Side-chain swaps in a minibinder against an IrrE N-terminal-like domain protein

The target was an IrrE N-terminal-like domain-containing protein from Pseudomonadaceae.

Target sequence: MIVSTQKAVEFAKQALQLAWDGNLPVKPEVIAQALVVFKKDDATGAVENVPIRVRRQNSFSLGTASGQASLENTSEGWAYFCDYNGDEISYRNRFTVAHELGHVLLRHVHEGKNRLRDSTFGNSDPVERAANTFAAELIMPEQKVREMFIGSPTVQQLAEAFGVSNAAMSYRLQNLGLVR

Starting binder sequence: MSDDDIGVVVPRGREDEGRRVYEEILEVLAEYFRENPEKREAFREYKERNPDLAGNLNSPEQIRELLREFEEELER

Structures and binding changes alike came from a model's predictions for each variant, not from measurement.

The first mutant swapped G to E at binder position 7, which was predicted to boost binding greatly. The loop glycine had only grazed target F38 and R107. Glutamate lay against target V37, K39 and R107, hydrogen-bonding to Y80 and forming a salt bridge with R107. An acid suits this basic patch, although replacing flexible glycine may also have steadied the start of the binder's strand. This mutant became the parent sequence.

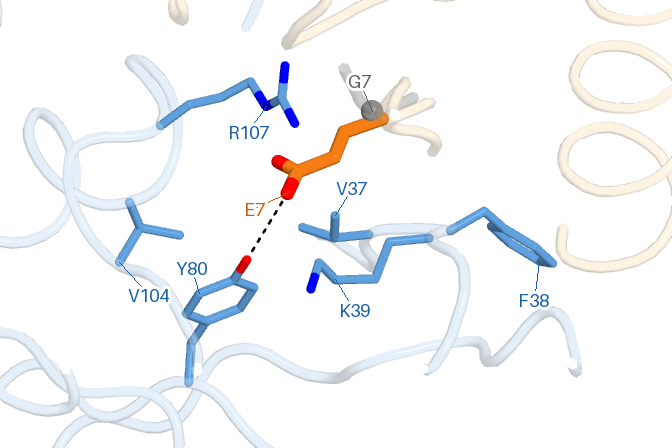
G to E at position 7, with the old side chain gray, the new one orange, and target V37, F38, K39, Y80 and R107 blue. These views use one predicted model apiece and draw its polar contacts as dashes; the text goes by what most predictions agree on, which may be fewer bonds.

Swapping G to Y at position 18, R to E at 49 and D to I at 52 was expected to leave the binder less able to bind. Y18 gained packing against target F38, but E49 lost a backbone hydrogen bond to target I2, and I52 gave up the aspartate's contacts with target K7 and L106. The losses apparently outweighed the gain, and the parent sequence was kept.

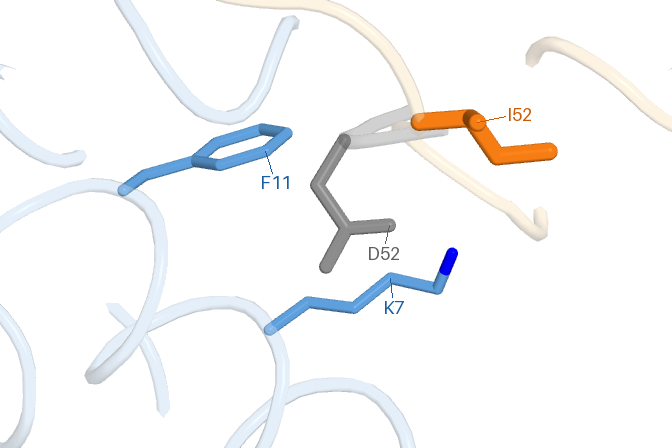
D to I at position 52 near target K7 and F11, with the old binder overlaid on the new pose.

With I to M at position 6, V to M at 9 and V to D at 10, the modelled association deteriorated sharply, and the binder could not be placed reliably. In the parent sequence, V9 had rested against target L35 and L105, while V10 paired its backbone with target V36 and touched F38. Aspartate is a poor strand former and is costly to bury, so it may have disrupted this pairing, though either methionine could have contributed. The swaps were dropped.

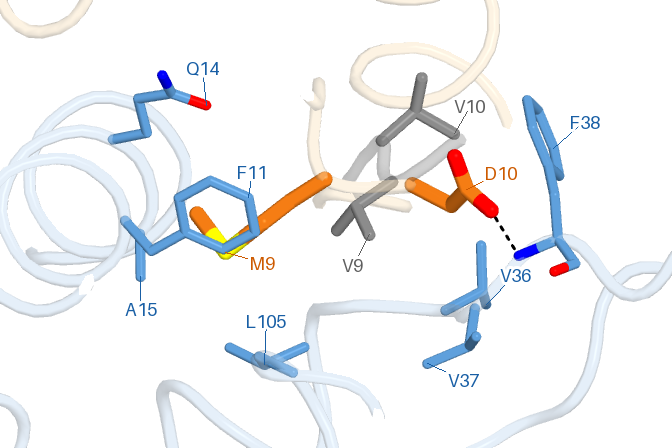
V to M at position 9 and V to D at 10, with target residues including V36, F38 and L105.

The mutant with L to D at position 53 and N to A at 56 was a stronger predicted binder than the parent sequence, and replaced it. D53 stayed against target K7, now offering a complementary charge. Binder position 56 traded its contacts with target F11 for packing and a backbone hydrogen bond with L105, while keeping its bond to Q14. The small alanine may have let the loop settle closer, but neither swap was tested alone.

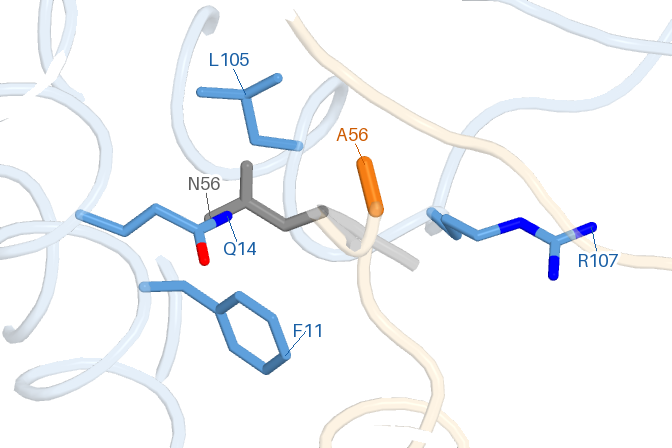
N to A at position 56, with target F11, Q14, L105 and R107.

A mutant carrying E to D at position 73 was computed to bind about as tightly as the parent sequence. This site in the binder's third helix made no lasting target contact with either acid, so shortening the side chain probably mattered little. The swap was not kept.

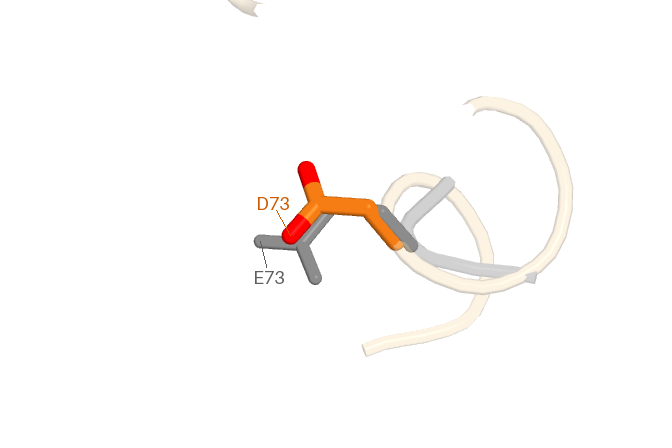
E to D at position 73, with no target residue close enough to draw.

Under a swap of I to V at position 25, predicted affinity held steady. Neither residue engaged the target from this site in the first helix. Some contacts shifted around binder P51 and D52 without evident benefit, and the parent sequence stood.

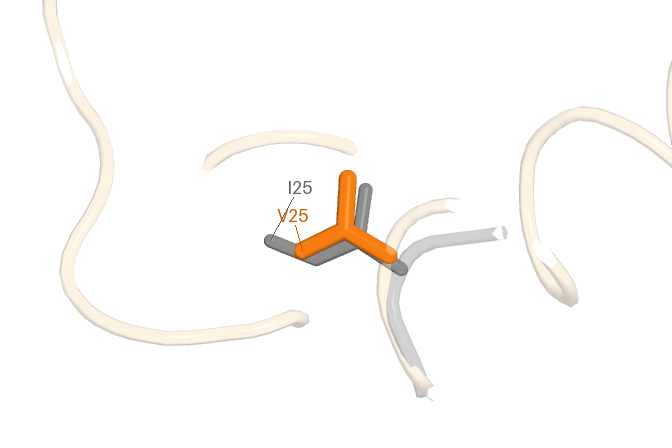
I to V at position 25, with no target residue nearby.

Swapping D to E at position 5 and D to L at 52 was predicted to reduce binding greatly. Binder D5 had formed a salt bridge with target R107, and D52 a hydrogen bond with target H108. Both were lost as the binder shifted, although each new residue bonded to R107 through its backbone. A leucine side chain cannot make hydrogen bonds, which may have loosened its loop. Neither swap was carried forward.

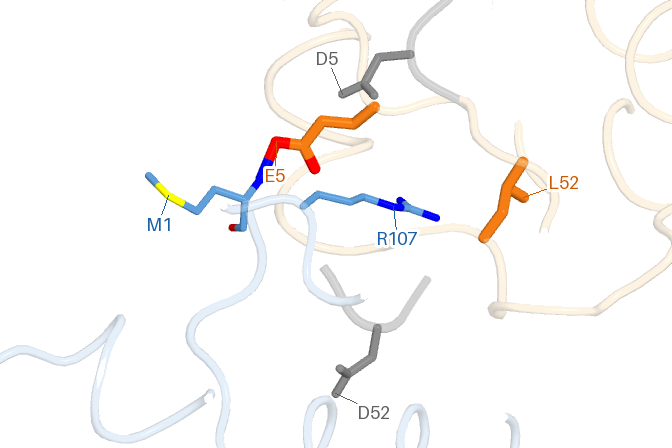
D to L at position 52 and D to E at 5 near target M1 and R107, with the old binder overlaid on the new pose.

The mutant combining I to D at position 6, N to L at 58 and Q to F at 62 was expected to be far less able to bind, and was discarded. Binder N58 had lain against target Q14 and L18, and Q62 had hydrogen-bonded to that same glutamine, whereas I6 made only glancing contact. Crowding target Q14 with nonpolar groups may have been costly, but no reliable complex emerged to show the cause.

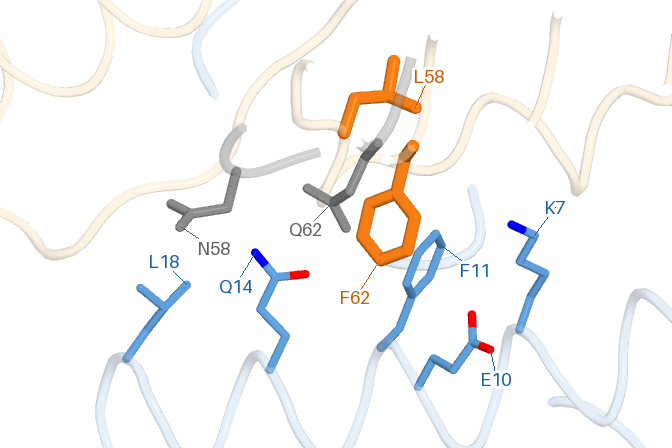
Q to F at position 62 and N to L at 58, with target K7, E10, F11, Q14 and L18.

With V to I at position 21, the modelled association seemed to hold. Neither side chain made persistent contact with the target from the first helix, so the extra carbon presumably added nothing to the interface. The parent sequence was retained.

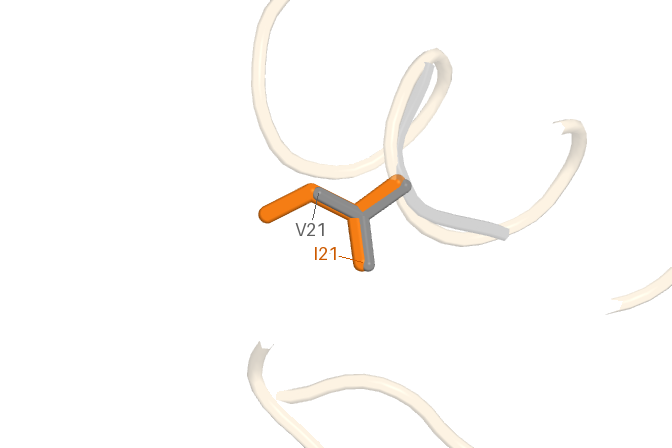
V to I at position 21, with no target residue in range.

The mutant with D to N at position 52, N to S at 58 and Q to M at 62 was a stronger predicted binder and became the parent sequence. N52 kept the hydrogen bond to target H108, added bonds to the backbone of target S4 and P126, and touched A130. Unlike aspartate, an asparagine side chain can donate hydrogen bonds as well as accept them, which may suit this exposed backbone. S58 hydrogen-bonded to target Q14, while M62 exchanged a bond to Q14 for packing against it and target F11. Any of these swaps could have contributed.

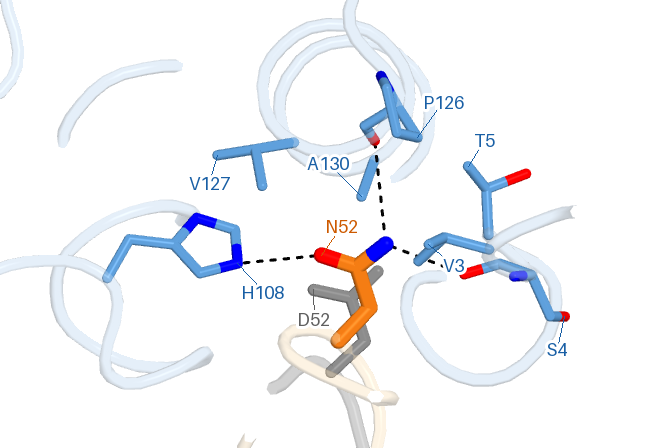
D to N at position 52, with target residues including S4, H108, P126 and A130.

A mutant carrying P to L at position 51, S to Y at 58 and E to D at 69 was computed to bind far less tightly, and was set aside. L51 lost the proline's contacts with target V3, V127 and H108, making a backbone bond to K7 instead. Y58 no longer engaged target Q14 or L18, and the shorter D69 lost a salt bridge with target K7. Lost loop rigidity, excess bulk and reduced reach were all plausible causes.

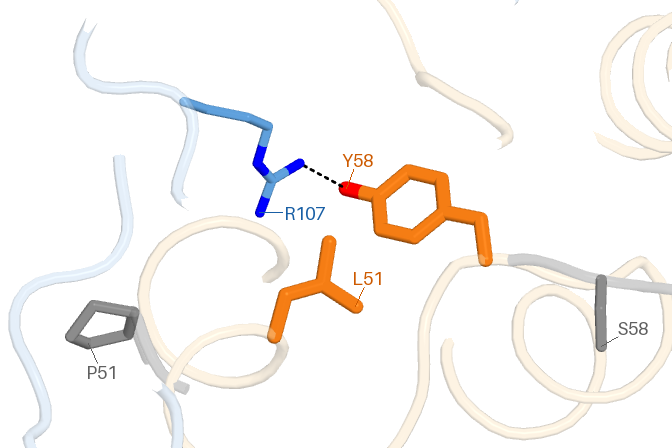
S to Y at position 58 and P to L at 51, with target R107 and the old binder overlaid on the new pose.

Under swaps of D to E at position 5, N to L at 52 and M to K at 62, predicted affinity fell steeply. The binder shifted, and L52 replaced the asparagine's hydrogen-bond network with a backbone bond to target R107. E5 lacked the salt bridge to that arginine, and K62 lost contact with target F11 and Q14. Leucine at 52 was again a suspect, but so was the accompanying E5. The parent sequence stayed.

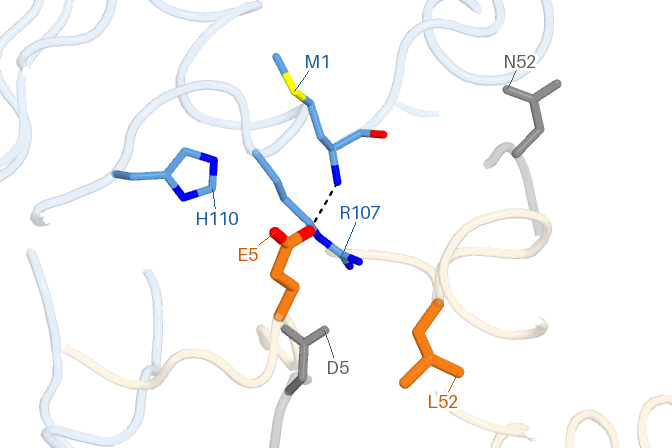
N to L at position 52 and D to E at 5 near target M1, R107 and H110, with the old binder overlaid on the new pose.

Swapping E to A at position 7 was not predicted to alter binding appreciably, and the glutamate was kept. Alanine still touched target R107 but lost the salt bridge, along with the contacts to target V37, K39 and Y80. These therefore seemed dispensable in this background. The earlier gain may have owed more to removing glycine, and so restraining the backbone, than to adding charge.

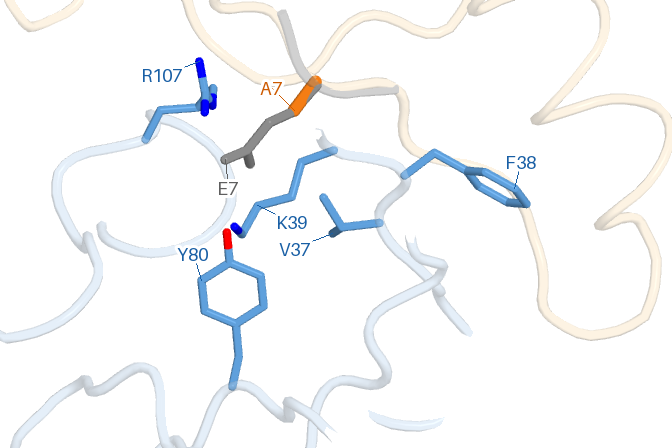
E to A at position 7, with target V37, F38, K39, Y80 and R107.

The mutant combining I to L at position 6, V to L at 10 and E to D at 15 was expected to be about as able to bind, and was not adopted. L6 remained peripheral. L10 lost packing against target F38 but preserved the backbone bond to V36, while D15 still touched target F38 and gained a hydrogen bond to N49. Conservative swaps seemed tolerable here while the strand pairing survived.

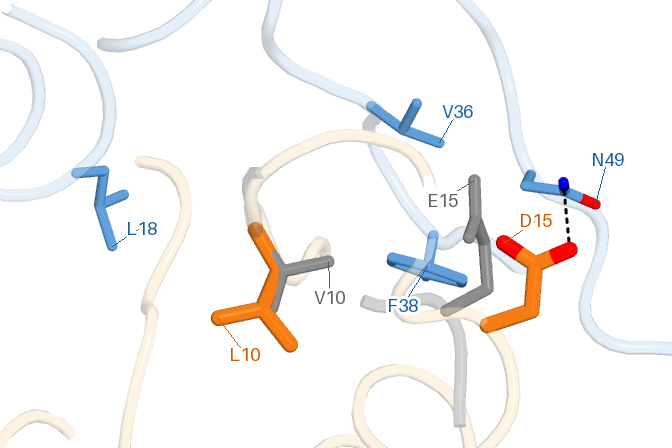
V to L at position 10 and E to D at 15, with target L18, V36, F38 and N49.

With E to D at position 7 and M to Q at 62, the modelled association held, and the parent sequence was unchanged. D7 lost the bond to target Y80 but formed salt bridges with target K39 and R107. Q62 regained its hydrogen bond to target Q14 in place of methionine's packing. Unless the swaps offset each other, methionine was probably not the main source of the gain it had accompanied.

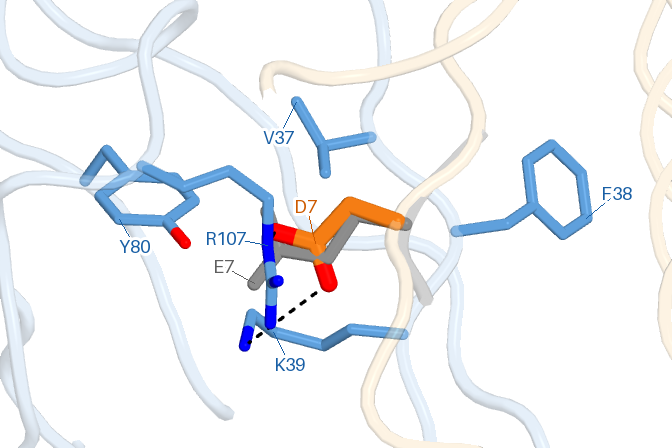
E to D at position 7, with target V37, F38, K39, Y80 and R107.

The mutant with N to I at position 52 and I to L at 63 was a far weaker predicted binder, and was dropped. I52 lost the bonds to target S4, H108 and P126 and merely brushed target I2. The binder shifted, and its D4 and D5 lost their salt bridges. Since position 63 made no stable target contact before or after, position 52 was the likelier cause, though an effect of L63 on the binder's fold remained possible.

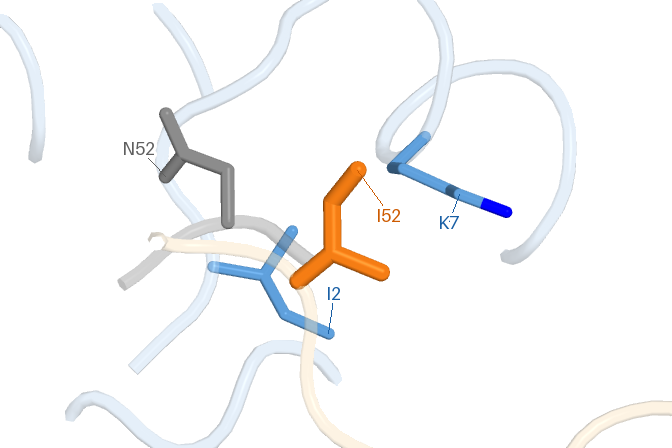
N to I at position 52 near target I2 and K7, with the old binder overlaid on the new pose.

The best design thus carried E7, N52, D53, A56, S58 and M62. Its interface was modelled with confidence, and it was predicted to bind far better than the starting binder.

Final binder sequence: MSDDDIEVVVPRGREDEGRRVYEEILEVLAEYFRENPEKREAFREYKERNPNDAGALSSPEMIRELLREFEEELER

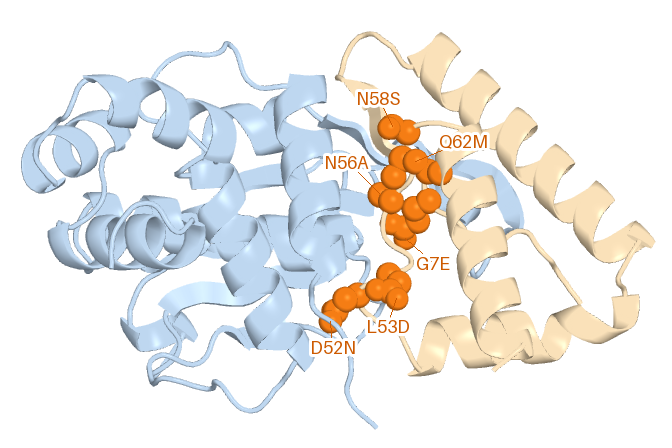
The final complex, with the target pale blue, the binder pale orange and the changed side chains as orange spheres.

The predictions favored a binder strand at positions 8 to 11 that paired with the backbone of target V36 and F38, with nonpolar side chains at 9 and 10. Just before it, glutamate, aspartate or alanine served at position 7, where glycine was best avoided. Binder D4 and D5 met the positive charges of target K40 and R107.

In the loop after the binder's second helix, the predictions favored proline at 51, a short hydrogen-bonding side chain such as asparagine at 52, and small residues at 56 and 58 beside target L105 and Q14. Acids at binder positions 53 and 69 faced target K7, and either methionine or glutamine suited 62. Most of these preferences were inferred from combined swaps. The most consistent warning was against leucine or isoleucine at 52, with weaker evidence against bulky residues at 58 and aspartate at 10. Conservative swaps away from the interface offered no predicted gain.